Nanobody variants against a PqqD family chaperone

A tryptophan, flanked by a phenylalanine and an arginine, sits on a strand in the binding site of the target, a PqqD family chaperone of lasso peptide biosynthesis from Actinomycetes. The binder is a nanobody (VHH). Nothing here rests on measurement: every structure and every outcome is computed.

Target sequence: MMLALPREVVLTETESGAVLLNERDGRFWRLNGSGTVALRLLLEGRTPQEAAERLSGGERFRERALADVRGLVDALRAAGLVVVR

Starting nanobody: QVQLVESGGGMVQPGGSLRLSCAASGFTFSDDFMAWVRRAPGKGPEWVSTILDDGSNTYYADSVKGRFTISRDNAKNTLYLQMNSLKPEDTALYYCARESFSEGGNLESPEIYWGQGTQVTVSS

Predicted starting complex, target first:
Amino acid sequence: MMLALPREVVLTETESGAVLLNERDGRFWRLNGSGTVALRLLLEGRTPQEAAERLSGGERFRERALADVRGLVDALRAAGLVVVR
Amino acid sequence: QVQLVESGGGMVQPGGSLRLSCAASGFTFSDDFMAWVRRAPGKGPEWVSTILDDGSNTYYADSVKGRFTISRDNAKNTLYLQMNSLKPEDTALYYCARESFSEGGNLESPEIYWGQGTQVTVSS
């Protein structure tokens, strides 16, 4: 799975996480710190499993972290903030 | 109890400038993102610009980049829009918008509150 930002979506990292802006309609979303790390890894071409491993610090708690990463991807896609290529 | 009061609109010739203000009350202004949205006659709302809570990041629609500057004064609870090089297509009712986020979740969209708007008319 390879994720990308649509042309109209801008990601700006902040001290507390990130902001996603849809420049077509001006809608904003806020990501927390762990969500920002996950999204950056996925945009770089890492798998949800790899992102979950990074967030969980290895194999411990990986199942929960993977569920959280997959949930985030679903939410981002539903909001029109990412596409699969 | 949230109040957003826009001012500074008026009539100007093409190429002119105006500075819009928005006085905010009833909430902690420095906690929220603020935006300007405009509505031209016969059209739906068009996002113009957004500024983050501490003023460190600003964003602009392509149609206004380089001509408009958003700013905020958190000590005075006031949002501003400096509009330069105005064009007839900038004619619209300009609204101040408050974008409020609740705590929680990995991904949040804001709740949005609107002012009454101030009219900008650019005509020769």
């Amino acid at each position: 799975m390879m994720l990308a930002l649509p042309r109209e979506v801008v990601l700006t990292e902040t001290e507390s996480g990130a902001v996603l802006l849809n420049e077509r309609d001006g809608r904003f979303w806020r990501l927390n710190g762990s969500g920002t790390v996950a999204l950056r890894l996925l945009l770089e071409g890492r798998t949800p499993q790899e992102a979950a491993e990074r967030l969980s610090g290895g194999e411990r708690f990986r199942e929960r972290a993977l569920a959280d990463v997959r949930g985030l991807v679903d939410a981002l896609r539903a909001a029109g903030l990412v596409v699969v290529r | 109890q949230v109040q957003l009061v826009e001012s500074g609109g008026g009539m100007v010739q093409p190429g002119g400038s105006l500075r819009l203000s928005c006085a905010a009350s009833g909430f902690t202004f420095s906690d929220d993102f603020m935006a300007w949205v405009r509505r031209a006659p016969g059209k739906g709302p068009e996002w113009v610009s957004t500024i983050l809570d501490d003023g460190s990041n600003t964003y602009y629609a392509d149609s206004v980049k380089g001509r408009f500057t958003i700013s905020r004064d958190n000590a005075k609870n006031t949002l501003y829009l400096q509009m330069n090089s105005l064009k007839p297509e900038d004619t619209a009712l300009y609204y101040c918008a408050r974008e409020s986020f609740s705590e929680g979740g990995n991904l949040e969209s804001p709740e949005i509150y609107w002012g009454q708007g101030t009219q900008v008319t650019v005509s020769s």

Residues are numbered sequentially along each chain, not by an antibody scheme. Every swap is in the binder, and each variant is made from, and compared with, the best design so far.

1. Phe33Asn replaces a CDR1 ring that rests against Val19 and Phe28 on the target's strands. The mutant's predicted classification is strongly affinity-reducing. No reliable bound arrangement emerges. A small polar amide is probably a poor cover for these hydrophobic side chains.

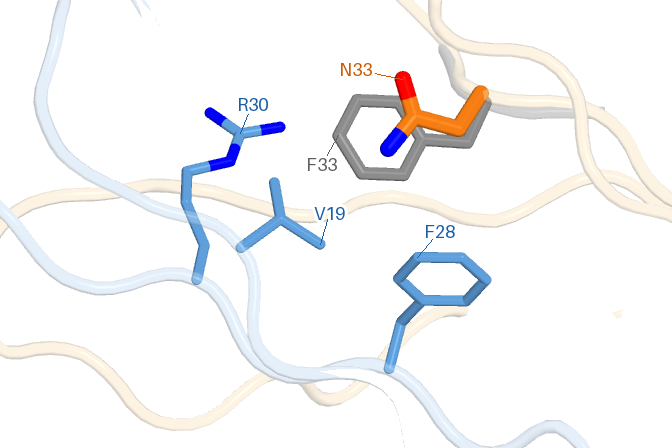
Phe33Asn laid onto the earlier pose near target Val19, Phe28 and Arg30, with the old side chain gray, the new one orange and target residues blue. Throughout, dashed lines are the polar contacts of just the one model drawn; only those that persist from model to model count as bonds in the text.

2. Leu107Asn and Glu108Met change CDR3 together. Leu107 nestles among target Trp29, Leu31, Ala75, Leu76 and Leu81, while Glu108 makes a backbone-to-backbone hydrogen bond with target Arg30. The variant's computed affinity is lower than that of the best design so far. Its placement is uncertain. Putting an amide in a greasy pocket is a likely cost, but the two effects cannot be separated.

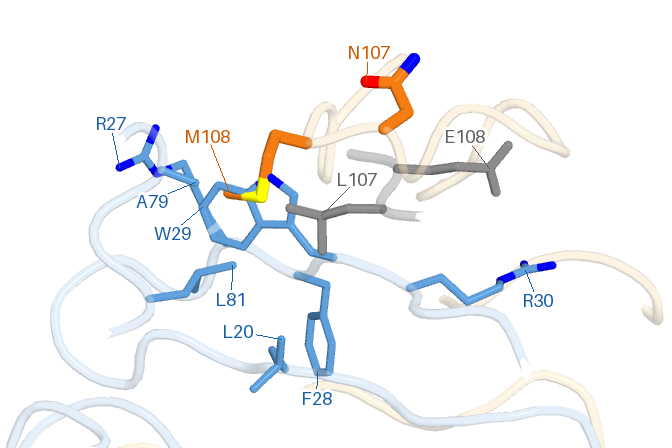
Leu107Asn and Glu108Met laid onto the earlier pose, with target Phe28, Trp29, Arg30 and Leu81.

3. Phe33Trp enlarges the ring lying on target Val19 and Phe28, and Leu107Ile moves the branch point of the side chain in the pocket beside target Trp29. The pair is predicted to impair binding greatly. The complex is too uncertain to yield contacts. Both residues stay hydrophobic, which suggests that shape matters at one or both positions.

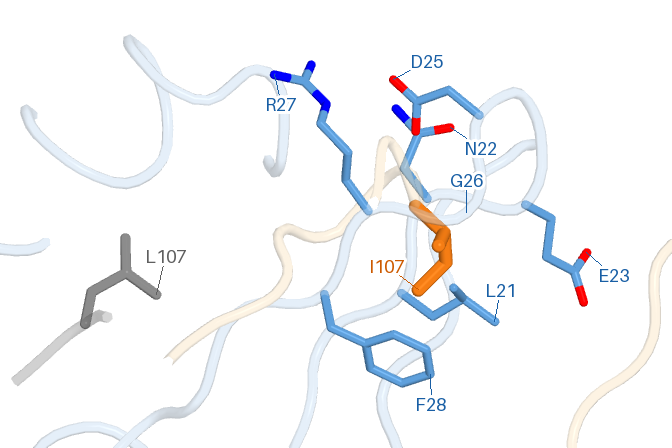
Leu107Ile laid onto the earlier pose, in a view that includes target Leu21, Glu23, Arg27 and Phe28.

4. Phe33Tyr adds a hydroxyl to the ring facing target Val19 and Phe28, while Leu107Gln replaces the leucine between target Trp29 and the helix bearing Ala75 and Leu76. This mutant is classed as affinity-reducing in the prediction. It finds no dependable position on the target. Either swap could incur the cost of burying a polar group without a partner.

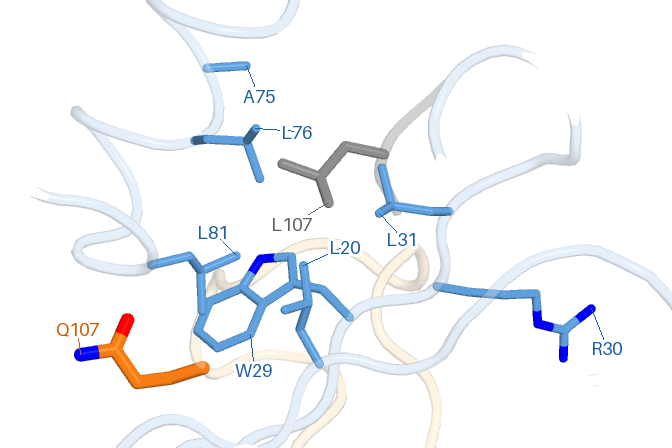
Leu107Gln laid onto the earlier pose, with target Trp29, Leu31, Ala75, Leu76 and Leu81.

5. Glu108Tyr alone puts an aromatic ring on the residue whose backbone pairs with target Arg30. The variant's modelled affinity falls below that of the best design so far. Its binding geometry is unresolved. Tyrosine could make the same backbone bond, so that contact does not explain the loss, though glutamate's charge may be useful near the arginine.

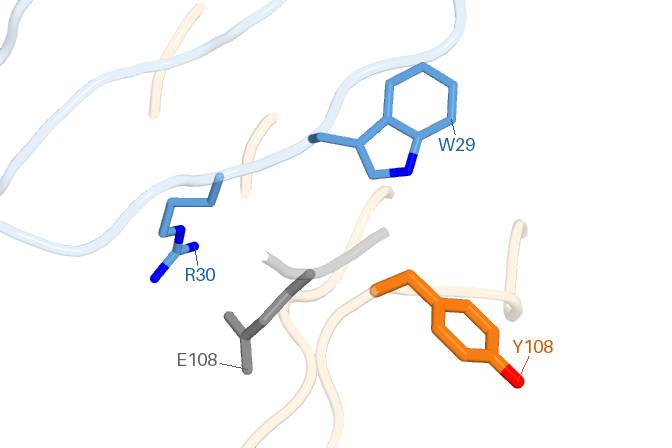
Glu108Tyr laid onto the earlier pose beside target Trp29 and Arg30.

6. Phe33Val trades the ring over target Val19 and Phe28 for a short, branched hydrocarbon. The swap is expected to impair binding. No trustworthy complex results. The penalty is milder than with asparagine, suggesting that hydrophobicity helps here but that valine lacks phenylalanine's reach and flat face. The starting nanobody remains the best design so far.

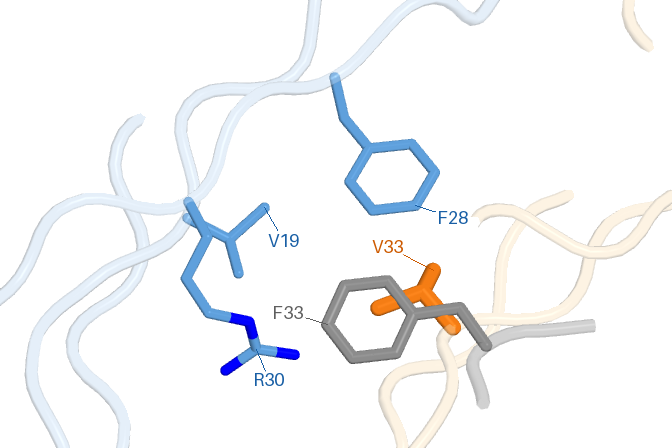
Phe33Val with target Val19, Phe28 and Arg30.

7. Asn106Thr and Ser109Arg both alter CDR3. Asn106 lies against target Asn32, sharing a backbone-to-backbone hydrogen bond and further hydrogen bonding, and Ser109 touches target Trp29. The predicted classification is strongly affinity-enhancing, and both swaps are carried forward. Thr106 gives up the additional hydrogen bonding but keeps the backbone bond and packing with Asn32, and also meets Leu72 on a target helix. Arg109 lies along target Arg27 and Trp29 and hydrogen-bonds to the backbone of target Phe28. Threonine's methyl group plausibly suits the leucine, while arginine offers a long surface for the indole ring and a donor for the backbone. The gain cannot be assigned to either swap alone.

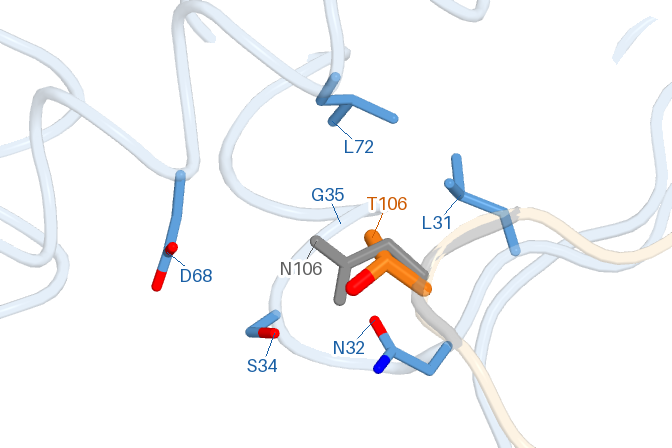
Asn106Thr with target Leu31, Asn32, Gly35 and Leu72.

8. Gly105Val adds a side chain at a CDR3 position that only grazes target Asn32. The variant's predicted affinity is far lower than that of the best design so far. Valine makes the same faint contact, so the interface offers no explanation. The loop may need a backbone conformation that is easy for glycine and hard for a beta-branched residue.

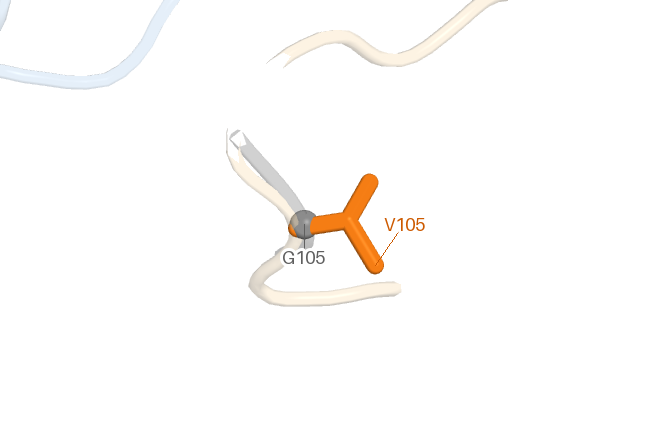
Gly105Val, with no target residue near enough to draw.

9. Arg109Phe replaces the residue that lies along target Arg27 and Trp29 and bonds to the backbone of target Phe28. By computation, it probably impairs binding severely. The variant cannot be placed with confidence. A phenyl ring has no hydrogen-bond donor, so arginine's polar tip and flexible reach may matter more than aromatic packing.

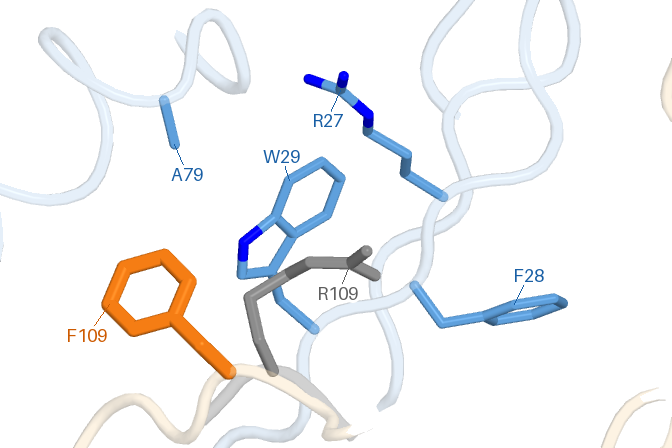
Arg109Phe with target Arg27, Phe28, Trp29 and Ala79.

10. Ile112Thr puts a smaller, more polar residue late in CDR3, where isoleucine has no consistent contact with the target. The mutant is predicted to be strongly affinity-enhancing, and the swap is kept. Thr112 has no lasting contact either, but the interface shifts elsewhere. Binder Glu99 and Phe101 now touch target Phe28, while binder Thr50, Leu52 and Tyr59 leave it, and Thr50 meets target Leu21. Phe28 thus passes from CDR2 toward CDR3, perhaps because the swap changes how CDR3 settles.

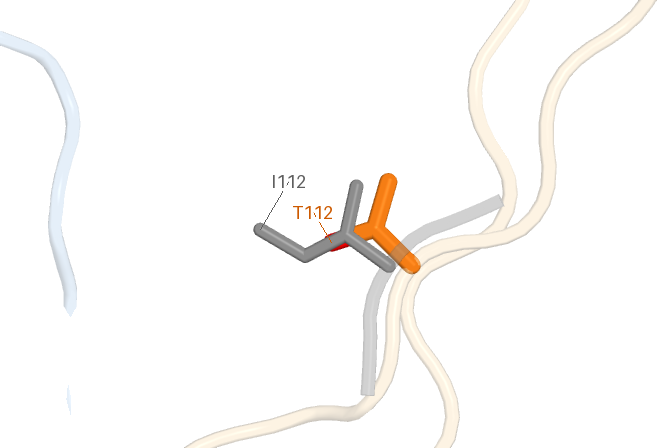
Ile112Thr, with no target residue within drawing range.

11. Glu108Tyr is now tried in a design where the glutamate forms a salt bridge with target Arg30 as well as the backbone bond. Compared with the best design so far, the variant has much lower computed affinity. No clear binding mode appears. A neutral ring cannot replace the charge pair, which may be why the penalty is larger than in trial 5.

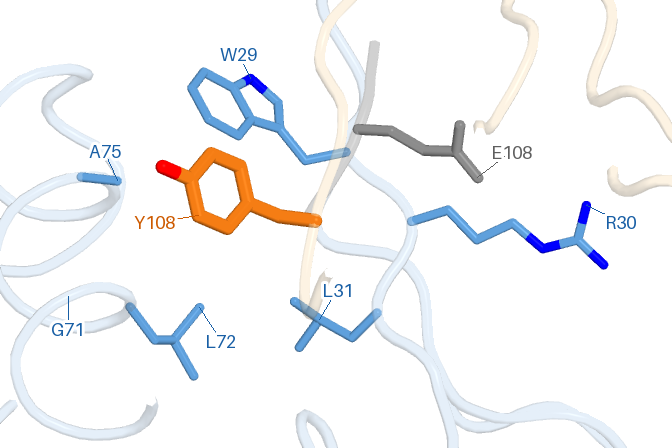
Glu108Tyr with target Trp29, Arg30, Leu31 and Leu72.

12. Glu108Ile exchanges the same partner of target Arg30 for a branched aliphatic residue. It is predicted to impair binding sharply. The bound geometry is again uncertain. Isoleucine generally suits strand-like backbones, so the likelier problem is the missing negative charge, a feature shared by every replacement tried here.

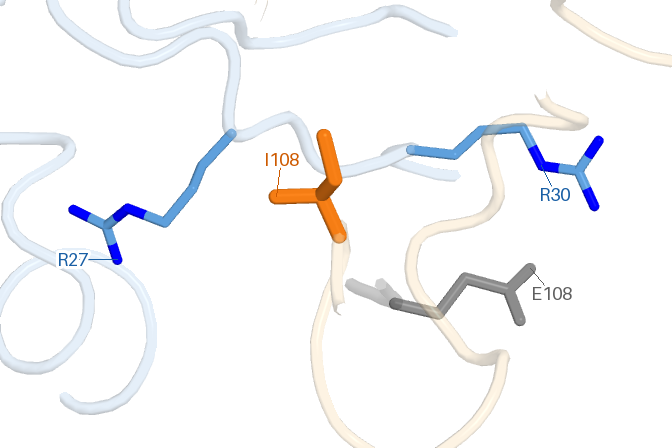
Glu108Ile laid onto the earlier pose near target Arg27 and Arg30.

13. Thr106Tyr places a large ring where threonine touches target Asn32 and Leu72. Its computed classification is strongly affinity-reducing. The backbone bond to Asn32 and the Leu72 contact survive, but the residue no longer packs against Asn32 and instead reaches target Ser34, Gly35 and Asp68. Touching more of the target need not help: the ring may crowd this corner or shield the aspartate from water.

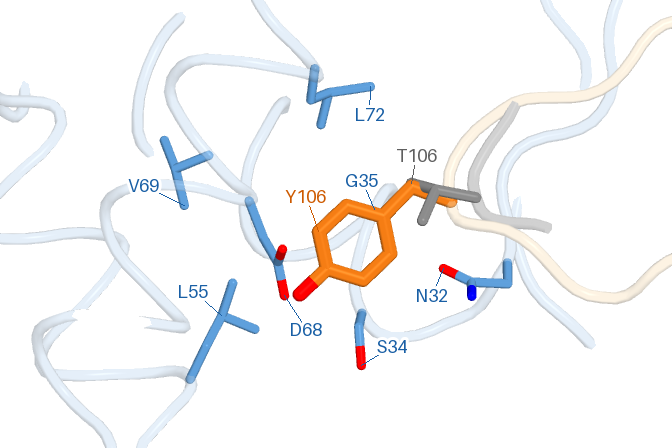
Thr106Tyr with target Asn32, Ser34, Gly35, Asp68 and Leu72.

14. Asn57Ser shortens a CDR2 side chain that leans on target Thr12. The variant's predicted affinity is about the same as that of the best design so far, and Asn57 stays. Serine only brushes Thr12, suggesting that this contact contributes little.

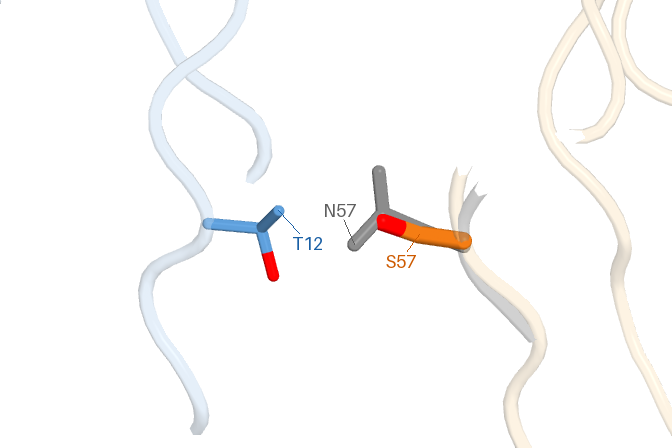
Asn57Ser beside target Thr12.

15. Gly105Asp introduces a negative charge at the glycine that skims target Asn32. In the model, this swap impairs binding. The contact remains marginal and does not account for the change. Since valine and aspartate both lose ground, the loop probably benefits from glycine's flexibility or small size.

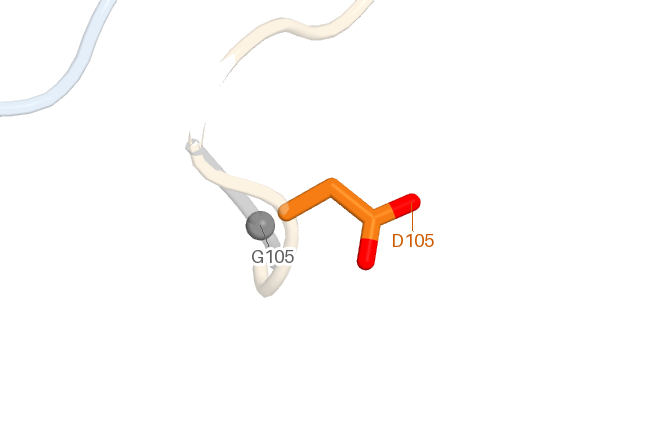
Gly105Asp, with no target residue close enough to show.

16. Tyr59Leu in CDR2 comes with Glu99Tyr in CDR3. Tyr59 hydrogen-bonds to target Thr12 and rests on target Leu21, while Glu99 touches target Phe28. The double mutant's predicted class is strongly affinity-reducing. Leu59 keeps the Leu21 contact but loses the hydrogen bond, and Tyr99 stays on Phe28 and bonds to the backbone of target Gly26. Binder Thr50 returns from Leu21 to Phe28, and binder Ser102 gains a backbone hydrogen bond with target Arg30. However, binder Lys65 loses its salt bridge to target Glu23, and binder Arg109 sits close to the like charge of target Arg27. The lost polar contacts and added repulsion may outweigh the new bonds, though neither swap is tested alone.

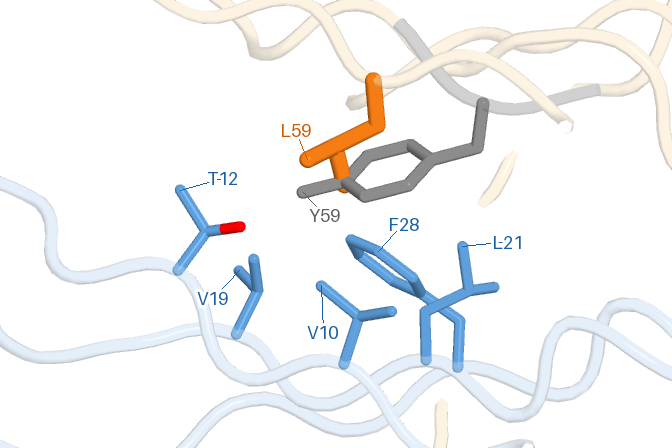
Tyr59Leu with target Val10, Thr12, Val19, Leu21 and Phe28.

The best design overall carries Asn106Thr, Ser109Arg and Ile112Thr. It is predicted to bind far better than the starting nanobody, and its interface is modelled with confidence.

Final sequence: QVQLVESGGGMVQPGGSLRLSCAASGFTFSDDFMAWVRRAPGKGPEWVSTILDDGSNTYYADSVKGRFTISRDNAKNTLYLQMNSLKPEDTALYYCARESFSEGGTLERPETYWGQGTQVTVSS

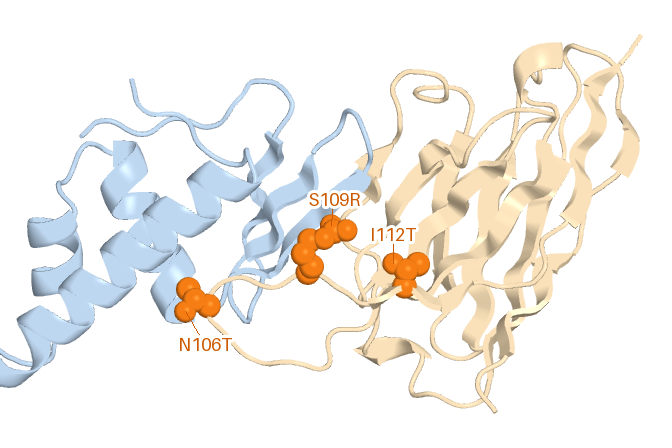
The whole final complex, with the target pale blue, the binder pale orange and the side chains that differ from the start as orange spheres.

Against this target, the predictions favor a CDR3 whose backbone pairs with target Asn32 and Arg30 through binder positions 106 and 108. Along that stretch they favor a compact threonine at 106 near target Leu72, leucine at 107 in the hydrophobic pocket beside target Trp29, glutamate at 108 opposite target Arg30, and arginine at 109 reaching the backbone of target Phe28. Glycine at 105 and threonine at 112 are also preferred, possibly for their effect on loop shape.

Outside CDR3, the favored binder covers target Val19 and Phe28 with phenylalanine at 33, while position 57 accepts serine as well as asparagine. It retains Tyr59 against target Thr12 and Leu21, framework Trp47 against target Leu21 and the adjoining loop, and Lys65 paired with target Glu23, although no trial isolates these three. The predictions argue against a small or polar residue at 33, valine or aspartate at 105, a bulky ring at 106, a neutral residue at 108 and phenylalanine at 109. Replacing Leu107 also looks unfavorable, but that evidence comes only from paired swaps.